# Mutating a nanobody against a cupin domain protein

A phenylalanine at the very end of the target chain marked one edge of this binding site, which also took in a proline-containing loop and a histidine-bearing strand. The target was a cupin type-2 domain-containing protein from Spirochaetota, and the binder was a nanobody (VHH). All structures and binding outcomes here were computed, not measured.

Target sequence: MDYSINENDVPWTPHPTGLDGVEMKKLRSKENGTFQESIALVKIERGALVPSHIHQKEDDNLYILAGSGKMKVADKLYELKKGVQITVPAGIQHEIFDITEELLIYDVFAPGTF

Starting nanobody: QVKLEESGGGSVQTGGSLRLTCAASGRTSSLAGMGWFRQAPGKEREFVSGIYFGFGIIGYADSVKGRFTISRDNAKNTVDLQMNSLKPEDTAIYYCAAGSGYRWFLDLGKYEYWGQGTQVTVSS

Backbone model:
């Protein structure tokens, strides 16, 4: 097991859900020995939409590394910009929209889901 | 190949509840997601709710959000739709669907397998 990974060695790939304009780098997953959480970088291009959805069992933890957009979590609206951290608990509906600058997100799901 | 069998449909008064179950059998390990669609008389089939097995992603149509809850039992290969606070507008044939490719809620063409449907009737 290698305890370190450099994101530059991980290619961007289309997001597994098939969302247009959304790409992902898997940093930690079952494939490299990480079982208690899953960790990815997510890139969402300007003008894309992540439709309203829920994660059944997982908290979705986002840290915004770059870009601009909006996020609705339950009935609350948040501006997304560098340095914003959002935790969406399991079962809470959320949506990302009004993406005016490409978003780069450090994304942690707990428990692991990939 | 995969077979889908729906159960739990029926008639209920406005404000009532029903629970639909879809059981999947066959080569279920190839499935990436399952969902529920409905079709009222004279209307096109529309998305109700879906679950993508990766990331634990669940989606709902706006018209059912807050009233319906989708859940999955991996051990039984079943997906349930708990329908609360039912309205006459919810009257339709409800279809279970599943696919090996899943594009977020929106694309009927990504669901390769369909059940026969179960009638839900909500009276005034």
């Amino acid at each position: 097991m290698d305890y370190s990974i450099n994101e530059n060695d991980v290619p961007w790939t289309p997001h597994p859900t098939g969302l247009d304009g959304v790409e992902m780098k898997k940093l930690r997953s079952k494939e490299n020995g990480t079982f208690q959480e899953s960790i990815a970088l997510v890139k969402i291009e300007r003008g894309a939409l992540v439709p309203s959805h829920i994660h059944q069992k997982e908290d979705d933890n986002l840290y915004i590394l770059a870009g601009s957009g909006k996020m609705k979590v339950a009935d609350k609206l948040y501006e997304l910009k560098k340095g914003v951290q959002i935790t969406v608990p399991a079962g809470i509906q959320h949506e990302i929209f009004d993406i005016t600058e490409e978003l780069l997100i450090y994304d942690v799901f707990a428990p692991g889901t990939f | 190949q995969v077979k889908l069998e729906e159960s739990g449909g029926g008639s209920v008064q406005t404000g009532g509840s029903l629970r639909l179950t879809c059981a999947a059998s066959g080569r279920t390990s190839s499935l990436a997601g399952m969902g529920w669609f409905r079709q009222a008389p004279g209307k096109e089939r529309e998305f109700v709710s879906g679950i993508y097995f990766g990331f634990g992603i669940i989606g709902y149509a706006d018209s059912v959000k807050g009233r319906f809850t989708i859940s999955r039992d991996n051990a039984k290969n079943t997906v349930d739709l708990q329908m609360n606070s039912l309205k006459p507008e919810d009257t339709a044939i409800y279809y279970c669907a599943a696919g090996s490719g899943y594009r977020w809620f929106l694309d009927l063409g990504k669901y390769e397998y369909w059940g026969q449907g179960t009638q839900v009737t909500v009276s005034s």

Numbering runs sequentially along each chain and follows no antibody scheme.

In the starting model, the nanobody's CDR2 loop supplied most of the interface. Its F55 lay among target H15, P16, M24, F109, T113 and the terminal F114, while its G56, I57 and I58 ran alongside target residues H53 to Q56. From CDR3, W104 rested against target T17, L19, P51 and H53. Each variant was made from the best design so far and compared with it, and its mutations were kept only if the prediction improved.

1. F55I+F105N was predicted to bind worse. Binder F55 had filled a largely nonpolar patch including target P16, M24, F109 and F114, whereas binder F105 had made no lasting contact. The variant could not be placed reliably on the target. Isoleucine branches close to the backbone and may have fitted that patch poorly, although an indirect effect of F105N remained possible.

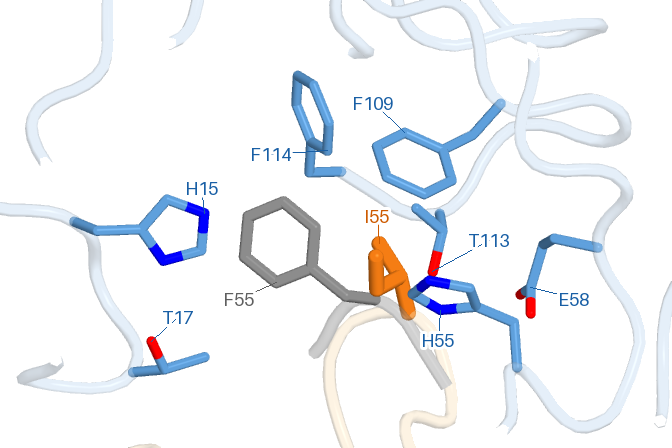
F55I overlaid on the earlier pose, with the old side chain in gray, the new one in orange and target residues including H15, F109 and F114 in blue. In every panel, a dashed line is a polar contact in that particular model; the description keeps to bonds found in a majority of the models.

2. With Y52I+G54E, the modelled interface improved. Binder G54 had only grazed target T113, but glutamate formed a salt bridge with target K26 and leaned on F114. Binder I52 still touched target T17, though the tyrosine's hydrogen bond to the backbone of target P16 was gone. The new charge pair was a plausible source of the gain, but neither mutation was tested alone. Both were carried forward.

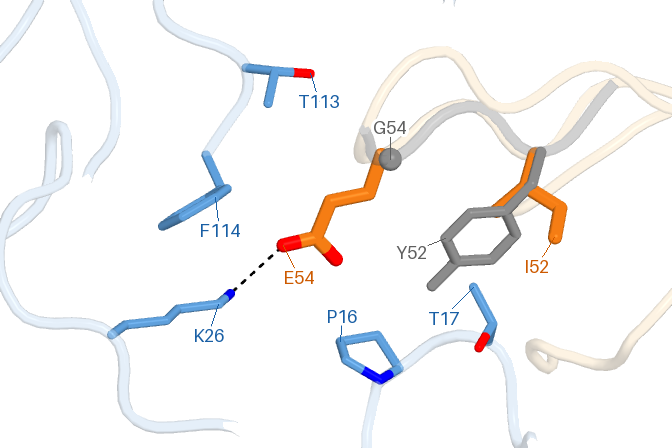
G54E and Y52I beside target P16, T17, K26 and F114.

3. E54M+W104V was predicted to bind more weakly. Methionine had no charge with which to maintain the salt bridge to target K26, and valine offered far less surface than the tryptophan that had spanned target T17, L19, P51 and H53. Either loss could have mattered, and there was no dependable model of the complex to inspect.

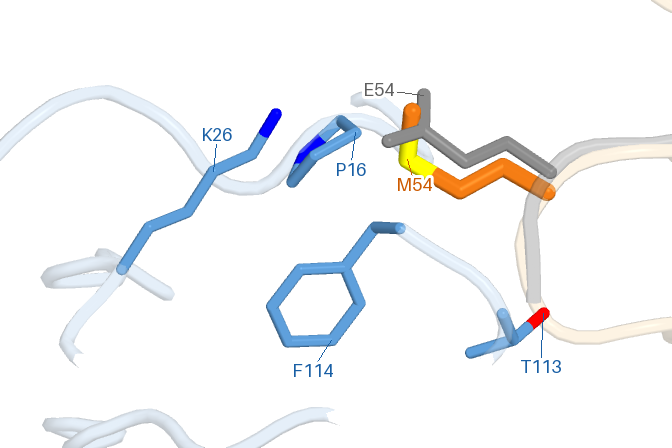
E54M with target P16, K26, T113 and F114.

4. E54D+G56S left predicted binding about the same. The shorter aspartate at binder position 54 lost both the salt bridge to target K26 and the contact with F114. Binder S56 kept the backbone hydrogen bond to target Q56, added contact with Q56 and K57, and hydrogen-bonded to E58. A gain at one position may have offset a loss at the other, and neither mutation was kept.

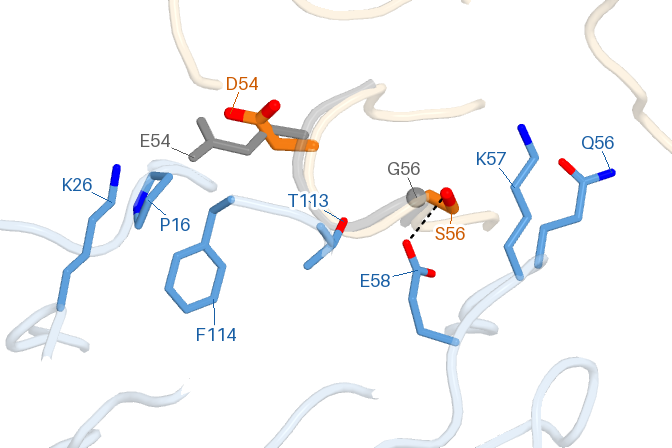
G56S and E54D near target K26, Q56, K57, E58 and F114.

5. The modelled interface was no better or worse for Y102G. This CDR3 tyrosine had rested on target P16, and the glycine instead made a backbone-to-backbone hydrogen bond with target G18. The ring therefore seemed dispensable in this design, perhaps because the more flexible loop found a substitute contact. The best design so far retained Y102.

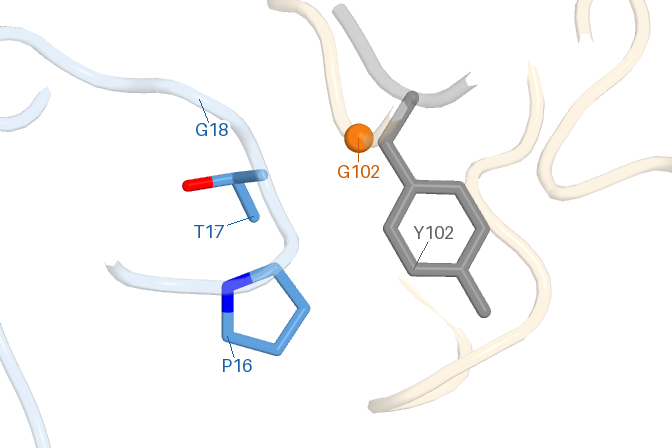
Y102G next to target P16, T17 and G18.

6. I57F, on its own, was predicted to bind worse. Binder I57 had sat against target H53 and H55, between two binder residues whose backbones hydrogen-bonded to the target. With phenylalanine there, no convincing bound arrangement emerged. The ring was probably too bulky for a place where the chains ran so close together.

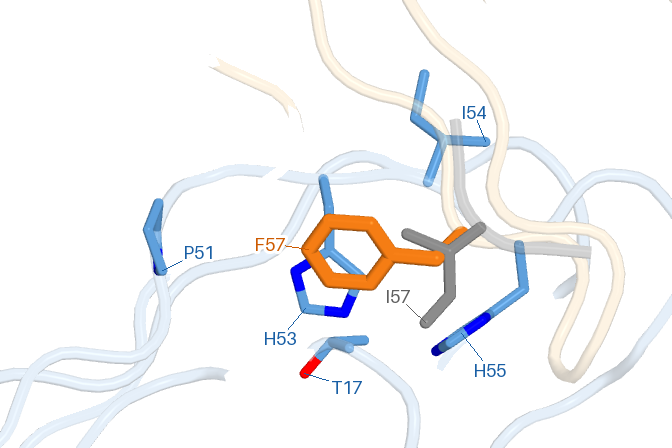
I57F alongside target T17, H53, I54 and H55.

7. The modelled interface deteriorated sharply with I52D+G56L+I58P+W104Y. Binder I58 had shared a backbone hydrogen bond with target I54, a pairing that proline, which lacks an amide hydrogen, could have disrupted. The other mutations put a charge where isoleucine had touched target T17, added bulk beside target Q56 and shrank the ring lying on target L19 and P51. The variant's position on the target was uncertain, and no single mutation could be blamed.

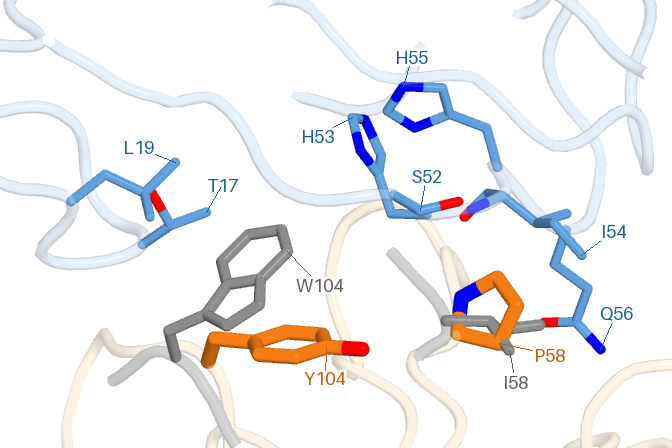
W104Y and I58P overlaid on the earlier pose, with target T17, L19, H53, I54 and Q56.

8. I57L+I58W was predicted to bind far more weakly. Binder I57 had contacted target H53 and H55, and binder I58 had contacted target I54 and Q56. Both isoleucines were beta-branched, a shape that suits an extended backbone, and neither replacement was. That change, or the bulk of tryptophan, may have disturbed the pairing with the target strand, though no trustworthy structure was available to show it.

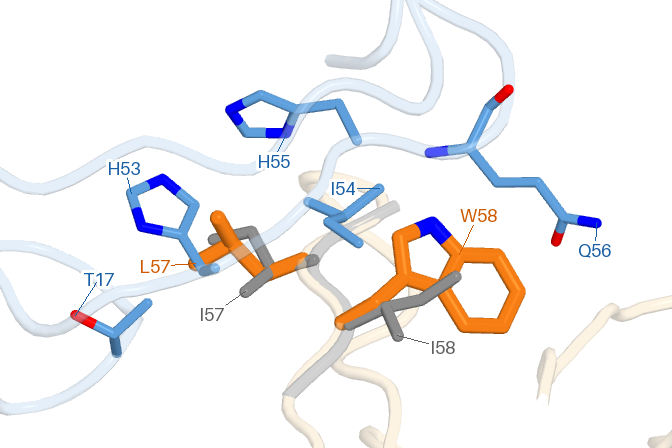
I58W and I57L with target H53, I54, H55 and Q56.

9. The single mutation F55L was predicted to bind more tightly. Leucine preserved the backbone hydrogen bonds to target H55 and T113 and the contacts with P16 and F114. It gave up target H15 and M24 but reached F109, while binder Y102 picked up target H15. A smaller, more adaptable nonpolar side chain apparently suited this patch. Unlike the isoleucine of variant 1, leucine branches farther from the backbone, which may have eased the fit. L55 joined the best design so far.

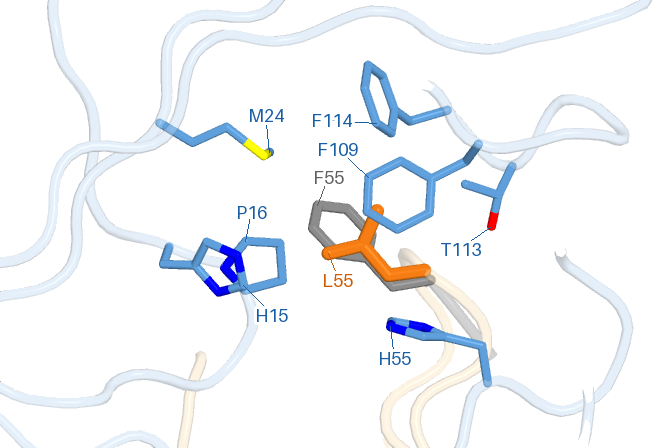
F55L among target H15, P16, M24, F109 and F114.

10. I57V+G99L+R103G+G109D improved the modelled interface. Binder V57 touched target T17 and H53, where isoleucine had touched H53 and H55, and binder L55 gained contact with target M24. In CDR3, positions 99 and 109 had no persistent target contact before or after, and position 103 only skimmed target P16, T17 and G18 with either residue. Valine, smaller but still beta-branched, may have let CDR2 settle, though the other mutations could have acted through the shape of CDR3. All four were kept.

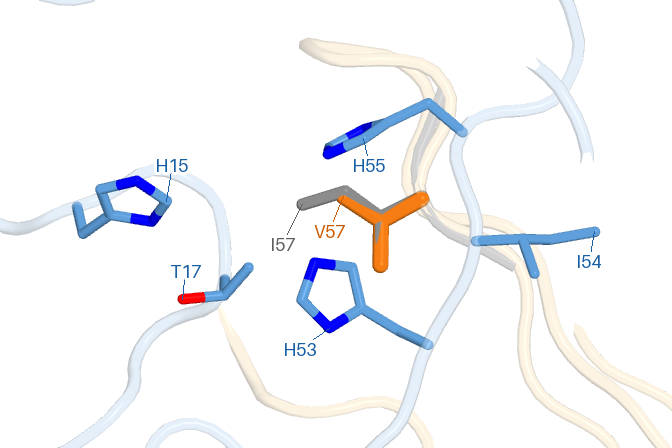
I57V beside target T17, H53 and H55.

11. L55M+V57G+Y102L+G103V was predicted to bind much worse. It replaced the leucine that lay among target P16, M24, F109 and F114, and removed the side chain facing target T17 and H53. It also took away binder Y102, which by then lay along target P14, H15 and P16 and hydrogen-bonded to K26, and it enlarged the neighbouring glycine. With so many changes and no reliable bound model, the cause could not be narrowed down.

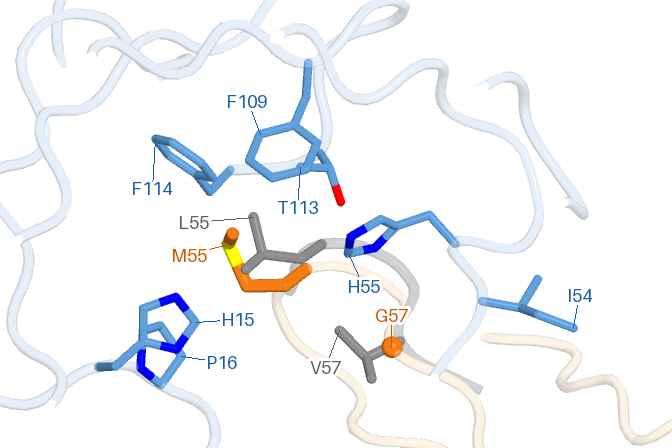
L55M and V57G with target P16, I54, H55, F109 and F114.

12. G56D+F105I was predicted to bind better. Binder G56 had offered only a backbone hydrogen bond to target Q56. Aspartate hydrogen-bonded to the backbone of target Q56 and K57 and lay against Q56 and E58. These interactions may have outweighed both the nearby negative charge of target E58 and the loss of contact between binder L55 and target M24. Binder position 105 still had no stable contact, but an indirect contribution was not excluded. Both mutations were carried forward.

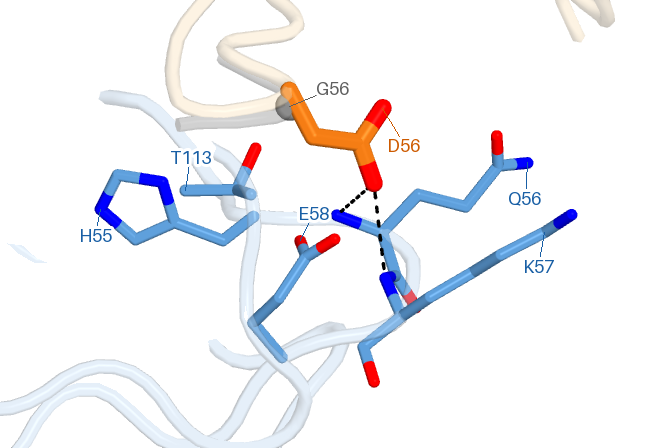
G56D next to target Q56, K57 and E58.

13. With D56K+Y102T, the modelled interface deteriorated. Binder K56 formed a salt bridge with target E58, touched T113 and made a backbone hydrogen bond to H55, but lost the aspartate's bonds to the backbone of target Q56 and K57. Binder T102 merely brushed the loop on which tyrosine had rested. Elsewhere, binder L55 regained target M24, and framework K65 hydrogen-bonded to target Q93. These additions, even the complementary charge, apparently did not repay what was lost at one or both mutated positions.

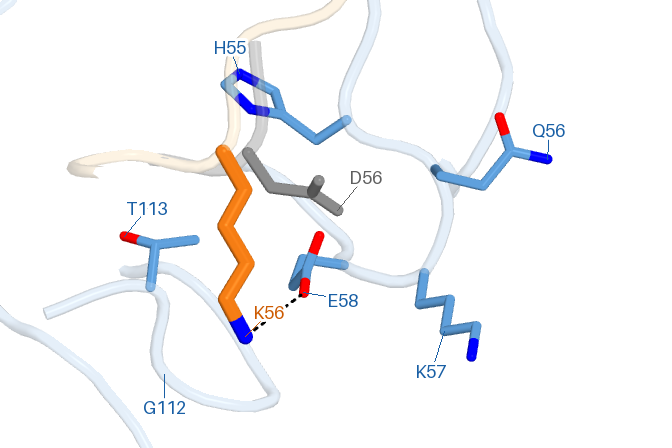
D56K with target H55, Q56, K57, E58 and T113.

14. F53I+I58P was predicted to bind far worse. Binder F53 had made only glancing contact with target T113, whereas binder I58 had paired with the backbone of target I54 and rested on I54 and Q56. As in variant 7, which also carried I58P, no credible complex emerged. Proline breaking the backbone pairing was the likeliest explanation, though it was never tested alone.

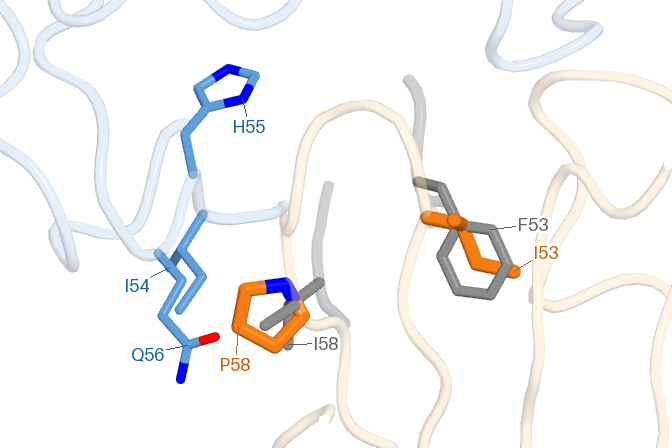
I58P and F53I overlaid on the earlier pose, beside target I54, H55 and Q56.

15. G103S made no appreciable difference to predicted binding. Serine, like glycine, stayed at the fringe of target P16, T17 and G18, and its hydroxyl added no steady interaction. This CDR3 position seemed to tolerate either small residue, and the glycine stayed.

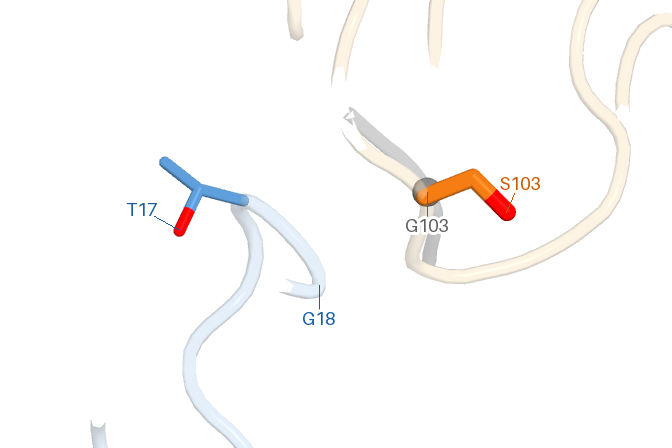
G103S near target T17 and G18.

16. D56S+Y102D was predicted to bind more weakly. Binder S56 hydrogen-bonded to the backbone of target Q56 and to E58, but lost the bond to K57. Binder D102 made only fleeting contact with the loop where tyrosine had covered target P14, H15 and P16. Binder L55 also exchanged target P16 for H55 and T113. As in variant 13, the aspartate and tyrosine were removed together, so their contributions could not be separated.

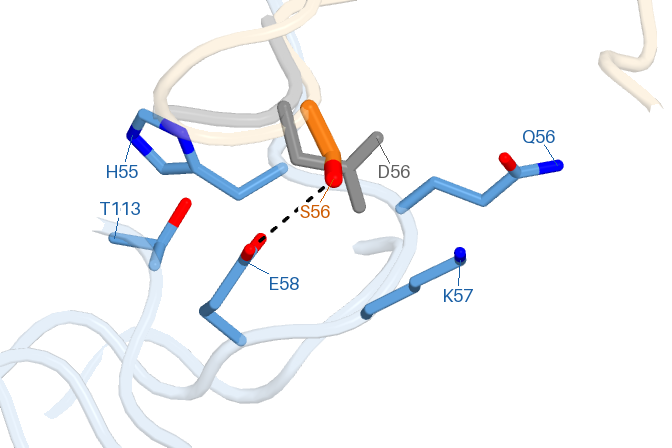
D56S alongside target Q56, K57 and E58.

The best design overall was variant 12, which was predicted to bind far better than the starting nanobody and had a confidently modelled interface. It carried Y52I+G54E+F55L+G56D+I57V in CDR2 and G99L+R103G+F105I+G109D in CDR3.

Final nanobody: QVKLEESGGGSVQTGGSLRLTCAASGRTSSLAGMGWFRQAPGKEREFVSGIIFELDVIGYADSVKGRFTISRDNAKNTVDLQMNSLKPEDTAIYYCAALSGYGWILDLDKYEYWGQGTQVTVSS

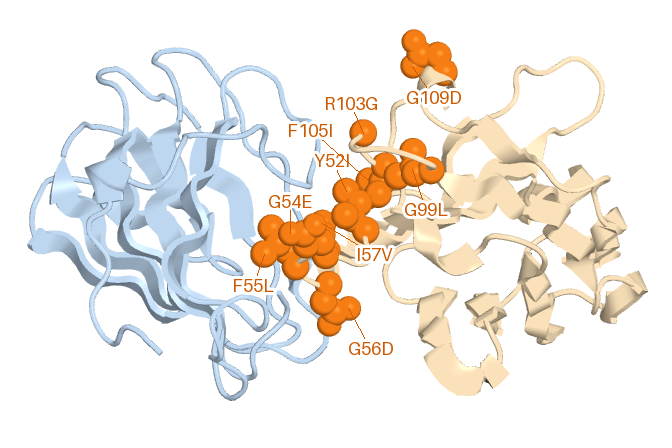
The whole final complex, with the target in pale blue, the binder in pale orange and the side chains that differ from the start as orange spheres.

Against this target, the predictions favored an interface carried by binder positions 54 to 58. Glutamate at 54 was long enough to pair with target K26, which aspartate did not do. Leucine at 55 suited the nonpolar patch of target P16, F109 and F114, and was the only gain isolated by a single mutation. Aspartate at 56 bonded to the backbone of target Q56 and K57 despite the neighbouring E58. Beta-branched nonpolar residues suited the stretch along the target strand, with valine at 57 against target H53 and isoleucine at 58 paired with target I54.

In CDR3, the favored design kept aromatic side chains, with W104 on target T17, L19 and P51, and Y102 on target P14, H15 and P16, although glycine had matched that tyrosine in an earlier design. The predictions argued directly against phenylalanine at binder position 57. On the less certain evidence of combined mutations, they also disfavored proline or tryptophan at 58, leucine or glycine at 57, isoleucine or methionine at 55, losing the charge at 54, shrinking W104, and replacing D56 and Y102 together.